Client: The target is phosphohistidine phosphatase from Parvularculaceae.

Target sequence: MKRISLLRHAEAAERSPAITDRERPLTKKGREDSRLMGGFLAKSDRLPGLALCSPSTRTRETLDGVNARLAEPLETMIDAAIYEATEEEILEAIKTLPDECDHVLVVGHNPGFHALGVRLADPHESDARELARIANKFPKGALAVFEFDIGAWRKADFGGGRLVQFTRPKDLRK

Starting minibinder: SEVSREELFADRQEFKAEVLDLLGYDDEDDDWLDIDEDSDNYDIIQELKSLAVNVVVGKDPEEVYREMDELLAKARAWKAQ

Predicted structure:
Amino acid sequence: MKRISLLRHAEAAERSPAITDRERPLTKKGREDSRLMGGFLAKSDRLPGLALCSPSTRTRETLDGVNARLAEPLETMIDAAIYEATEEEILEAIKTLPDECDHVLVVGHNPGFHALGVRLADPHESDARELARIANKFPKGALAVFEFDIGAWRKADFGGGRLVQFTRPKDLRK
Amino acid sequence: SEVSREELFADRQEFKAEVLDLLGYDDEDDDWLDIDEDSDNYDIIQELKSLAVNVVVGKDPEEVYREMDELLAKARAWKAQ
């Protein structure tokens, strides 16, 4: 059993000529949402063994917020290949992960994350409510969790994942 | 003739943004996902949601484009009243 958790970076500052896109930081709300999602993950019965994180400031700061709510920060791989990557590029990065890792948290960007989430899902084995929600939108700070009945990451493929969780920061407030 | 899954998904994303704009929603907000059953445009929003599922489950692209056109016409008619 392999598990993929996709976390789209939280709300980031507006584009500006003064900073590169890669350097856009989170807003105050984005940092709060990141910690909220970290608290949600901390209550999970299976924590990620590894975080695969885009090098951008907004994805790293999102992961910082998550780590702040965990008993131990996640072992992290910063991978430039997933910065604003397509769904194919992200899947290829996942397929190279060590097989002793059973659960990866990937922190990245749309539109690649939305496309990946939609394409990973087996529509017949996935929770119908969660499938409908992710099909419509992958919001900033949202978490999508997929389960694969595979023993090796190289076997991960589109259509092979069971979407078991789709959670927005908004869903955790109140 | 032949439309790739990627083209259909991209076209659906633009279509969604246009419908939501006509109905007075911001695509970046989540409010339209939780719309009240008593809202004037409830049926259009439910059709928009169902269409997204149809794309994901691999419905025939020609049928999906036809449904998009029909729903866009409904949204325009709603806006015009």

Consultant: All structures and binding outcomes here are computed predictions, not measurements.

Client: The first trial changes the binder's tryptophan 32 to phenylalanine, lysine 49 to methionine and valine 57 to alanine. What happens?

Consultant: Predicted affinity rises, and this becomes the parent. In the binder's loop, Phe32 keeps tryptophan's contact with the target's Asn136 and adds Lys137. On its second helix, Met49 extends lysine's contact with Asn136 to Ala132 and Arg133, while Ala57 settles against the target's Pro123. Removing a positive charge near Arg133 may help, but no mutation can be credited alone.

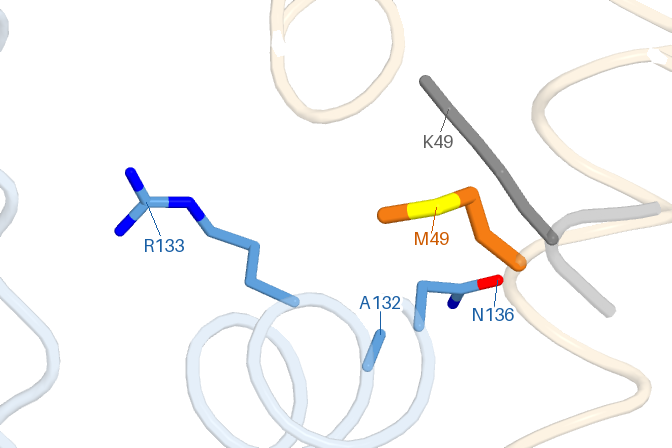
Lysine 49 to methionine beside the target's Ala132, Arg133 and Asn136, with the old side chain gray, the new one orange and target residues blue. Only one of the repeated predictions is pictured each time, with dashes for its possible hydrogen bonds; only those that persist from model to model count as bonds in the text.

Client: What about glutamine 13 to methionine, on the first helix?

Consultant: Predicted binding is essentially unchanged, so the parent stays. Glutamine only grazes the target's His114, Ala135 and Asn136. Methionine rests against His114, but the binder's Ala52 loses contact with Ala135, so gains and losses may cancel.

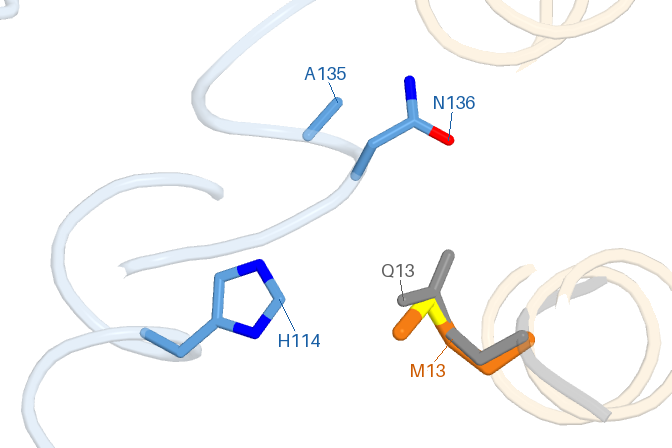
Glutamine 13 to methionine, with the target's His114, Ala135 and Asn136.

Client: And glutamate 6 to glutamine?

Consultant: The modelled interaction holds level, and the mutation is dropped. On the first helix, Glu6 forms a salt bridge with the target's Arg119 but sits near the negative Glu87 and Glu88. Glutamine hydrogen-bonds to Glu87 instead, apparently giving up attraction and repulsion in similar measure.

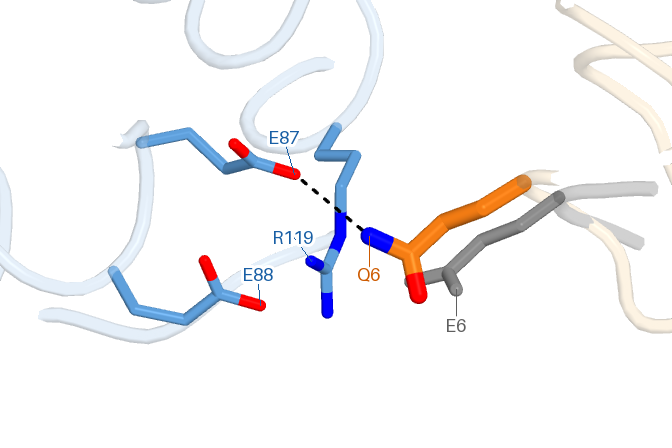
Glutamate 6 to glutamine, with the target's Glu87, Glu88 and Arg119.

Client: How does arginine 12 to tyrosine fare?

Consultant: It is predicted to improve binding greatly and is carried forward. From the first helix, arginine hydrogen-bonds to the target's Asn136. Tyrosine keeps a hydrogen bond and also lies against that residue, as does the binder's Lys16 now. A rigid ring with a polar tip probably suits this exposed amide better than a flexible, charged chain.

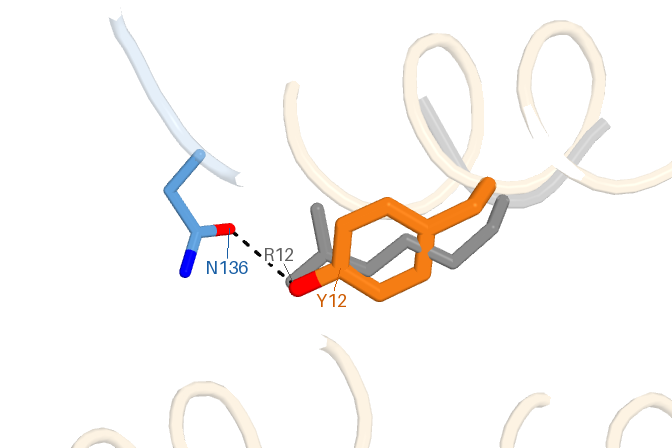
Arginine 12 to tyrosine, with the target's Asn136.

Client: Next is glutamine 13 to methionine together with leucine 51 to isoleucine.

Consultant: The modelled interaction gets stronger, and both join the parent. Met13 trades glutamine's hydrogen bond to the target's Ala135 backbone for contact with His114. Position 51, on the second helix, has no lasting target contact with either residue. Methionine alone made no difference earlier, so the gain could come from Ile51, the pairing, or having Tyr12 next door.

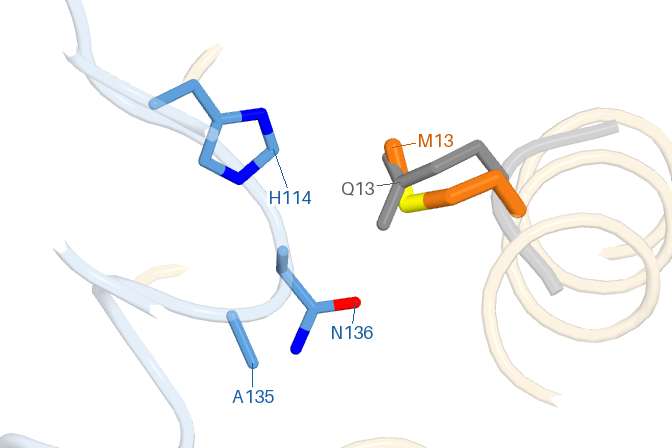
Glutamine 13 to methionine, with the target's His114, Ala135 and Asn136.

Client: What of leucine 48 to glutamine, valine 53 to isoleucine and valine 56 to lysine?

Consultant: The design is far less likely to bind, by the model, and is discarded. It has no reliable placement on the target, so only the old contacts offer clues. On the parent's second helix, Leu48 brushes the target's Asn136, Val53 meets Ala132, and Val56 sits against Val118 and Leu131. Pushing a charged lysine into that hydrophobic patch is a plausible cause, though the other mutations may contribute.

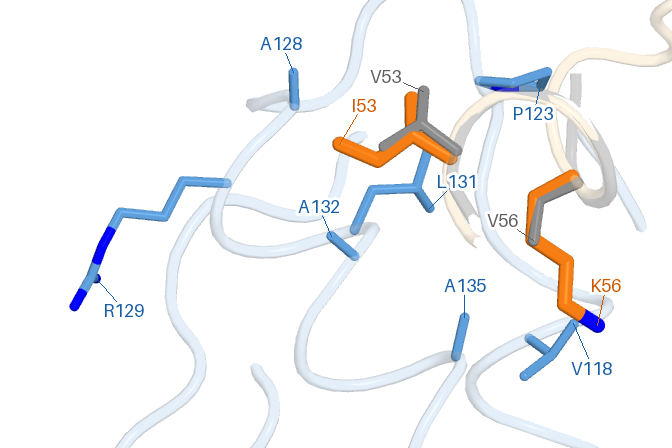
Valine 56 to lysine and valine 53 to isoleucine, overlaid on the parent's pose, with the target's Val118, Pro123, Ala128, Arg129, Leu131, Ala132 and Ala135.

Client: What does alanine 17 to aspartate do?

Consultant: Predicted affinity rises, and Asp17 is kept. Neither residue at this first-helix position makes steady contact with the target, so contacts don't explain the gain. Added negative charge might suit a site rich in lysine and arginine, but that is conjecture.

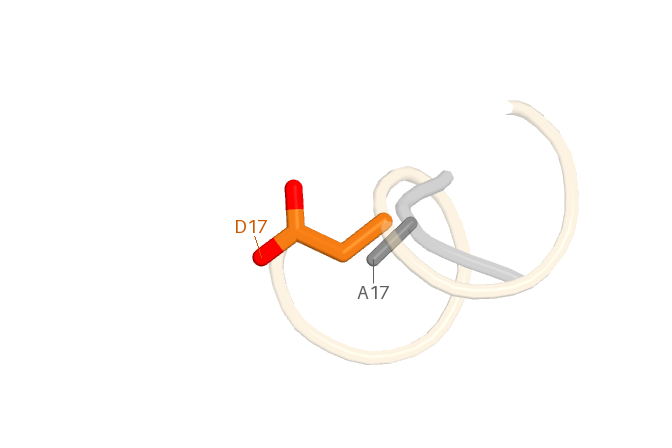
Alanine 17 to aspartate, with no target residue near enough to draw.

Client: Now aspartate 26 to glycine, isoleucine 35 to proline and alanine 52 to glycine?

Consultant: Together they are predicted to impair binding, so the parent stands. Loop positions 26 and 35 have no regular target contact before or after. On the second helix, Ala52 lightly touches the target's Ala132, Ala135 and Asn136, and glycine loses Ala132. The backbone hydrogen bond from the binder's Leu33 to the target's Arg133 also goes. All three mutations alter backbone flexibility, and this trial cannot separate them.

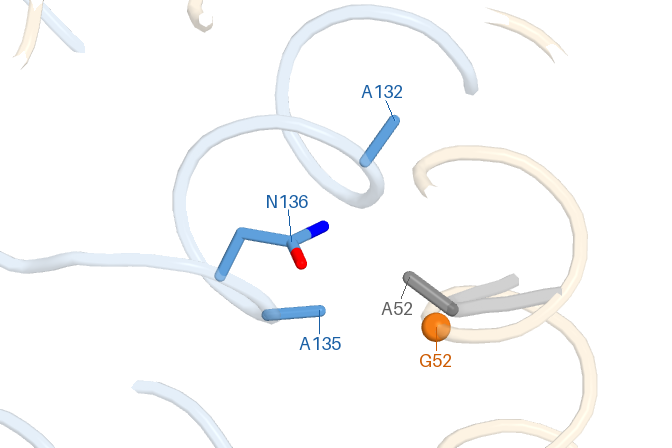
Alanine 52 to glycine, with the target's Ala132, Ala135 and Asn136.

Client: How about serine 4 to threonine, tyrosine 12 to histidine and aspartate 34 to valine?

Consultant: Predicted affinity falls sharply, and none is kept. The model finds no convincing bound arrangement. In the parent, Ser4 has no stable target contact, but Tyr12 holds the target's Asn136, and the loop's Asp34 forms salt bridges with Arg129 and Lys174. Losing either of those anchors could be responsible.

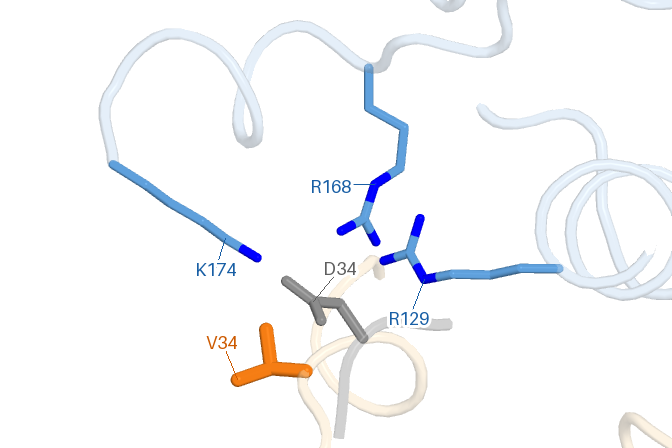
Aspartate 34 to valine, overlaid on the parent's pose, with the target's Arg129, Arg168 and Lys174.

Client: And aspartate 34 to valine by itself?

Consultant: The modelled interaction gets much weaker, and the parent keeps Asp34. Valine cannot form the salt bridges and only skims the target's Arg129. Elsewhere in the loop, Asp30 loses the target's Pro139 and Leu33 loses its hydrogen bond to Arg133. The negative charge seems to secure this loop, despite the target's nearby Asp171.

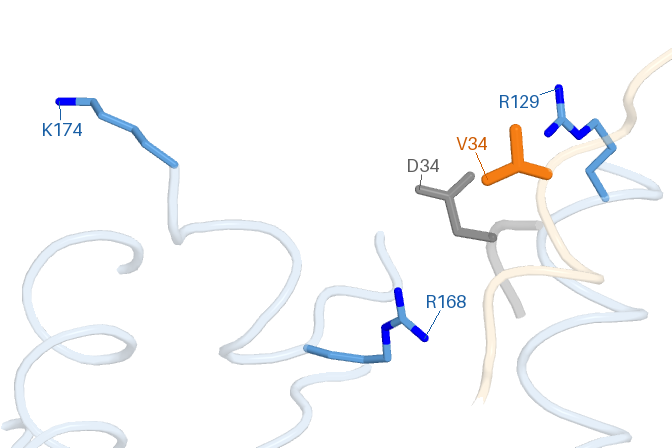
Aspartate 34 to valine, with the target's Arg129, Arg168 and Lys174.

Client: What happens with tyrosine 12 to histidine plus alanine 52 to glycine?

Consultant: The pair is predicted to impair binding severely and is set aside. Histidine, shorter than tyrosine, loses the hydrogen bond and close contact with the target's Asn136, merely grazing it and Ala135. Gly52 again loses the target's Ala132, and Leu33's hydrogen bond disappears. Either mutation could account for the drop.

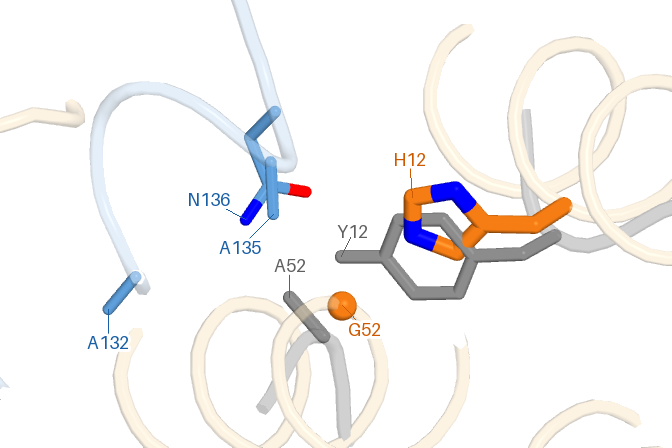
Tyrosine 12 to histidine and alanine 52 to glycine, with the target's Ala132, Ala135 and Asn136.

Client: And serine 39 to leucine?

Consultant: Predicted affinity falls, so Ser39 stays. Neither side chain at this loop position engages the target consistently. The binder's Asp34 gains a salt bridge to the target's Arg168, while Leu33 loses its bond to Arg133. The bulky, hydrophobic leucine may reshape the loop, though direct contacts give no explanation.

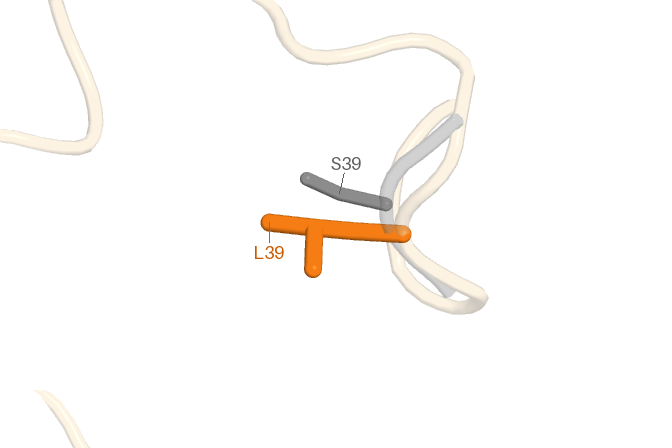
Serine 39 to leucine, with no target residue within drawing range.

Client: What about combining aspartate 34 to valine, isoleucine 35 to proline and alanine 52 to glycine?

Consultant: By the model, this variant is much less likely to bind, and it is dropped. No dependable complex emerges. It removes the charge that pairs with the target's Arg129 and Lys174, already very costly alone, so the effects of Pro35 and Gly52 cannot be read here.

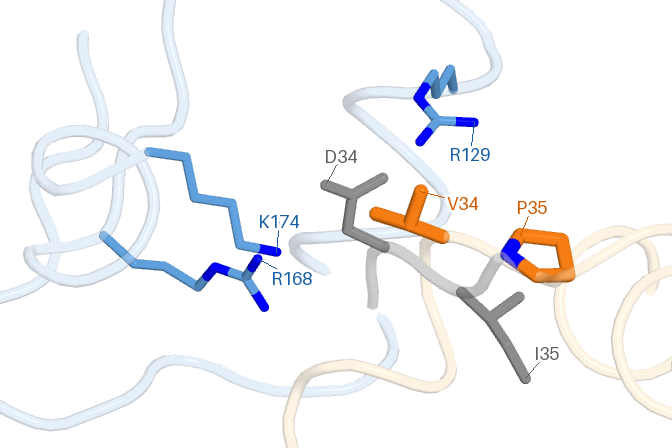
Aspartate 34 to valine and isoleucine 35 to proline, with the target's Arg129, Arg168 and Lys174.

Client: How do glutamate 6 to phenylalanine and alanine 52 to serine fare?

Consultant: The modelled interaction gets weaker, and neither is adopted. Glu6 no longer has steady target contact in this parent, and phenylalanine makes none. Ser52 gains a hydrogen bond to the target's Asn136, but Leu33 loses its own to Arg133. A new hydrogen bond thus guarantees nothing, although the fault could lie with Phe6.

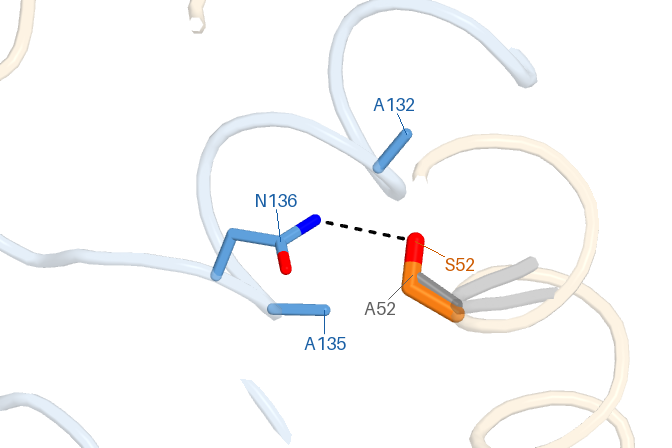
Alanine 52 to serine, with the target's Ala132, Ala135 and Asn136.

Client: And alanine 52 to glycine alone?

Consultant: Predicted affinity falls steeply, so Ala52 remains. Glycine retains only a faint contact with the target's Ala135, and Leu33's hydrogen bond is lost again. Alanine's methyl group probably fills a small space and steadies the helix, whereas glycine tends to loosen helices. The contacts don't explain why the loss is milder alongside Gly26 and Pro35.

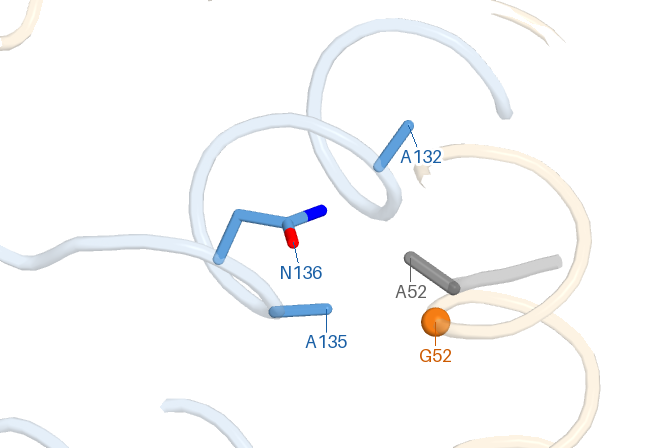
Alanine 52 to glycine, with the target's Ala132, Ala135 and Asn136.

Client: Which design is best overall?

Consultant: The current parent, carrying Tyr12, Met13, Asp17, Phe32, Met49, Ile51 and Ala57. It is predicted to bind far better than the starting design, with a confidently modelled interface.

Its sequence is: SEVSREELFADYMEFKDEVLDLLGYDDEDDDFLDIDEDSDNYDIIQELMSIAVNVVAGKDPEEVYREMDELLAKARAWKAQ

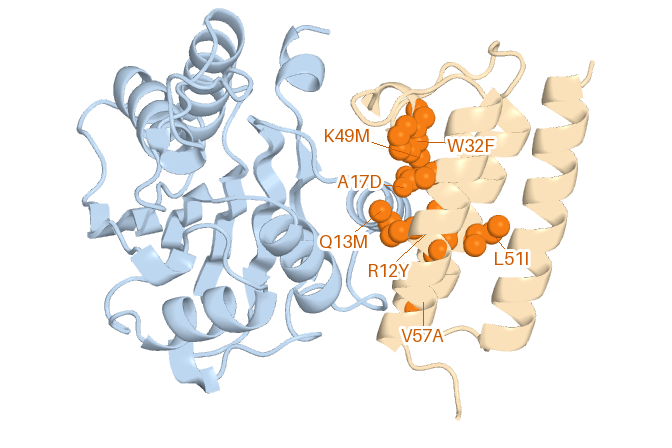
The final complex, with the target pale blue, the binder pale orange and side chains differing from the start as orange spheres.

Client: So what does this target want from a binder?

Consultant: The predictions favor surrounding the target's Asn136 with the binder's Tyr12, Lys16 and Phe32, with a hydrogen-bonding tyrosine ring at 12 giving the clearest gain. They favor nonpolar side chains along the target's helices: Phe9 on Val118, Met13 on His114, Met49 and Val53 on Ala132, and Val56 on Leu131, with a small alanine at 52.

In the binder's loop, they favor acidic residues. Asp34 pairs with the target's Arg129 and Lys174, Asp30 with Arg168 and Lys170, Asp31 with Lys170, and Glu28 with Lys140, though only Asp34 is tested directly. Leu33's backbone hydrogen bond to Arg133 also looks worth preserving, since many variants with weaker predicted binding lose it.

The predictions argue against valine at 34, glycine at 52 and leucine at 39. Histidine at 12 and lysine at 56 also look risky, although each appears only alongside other mutations.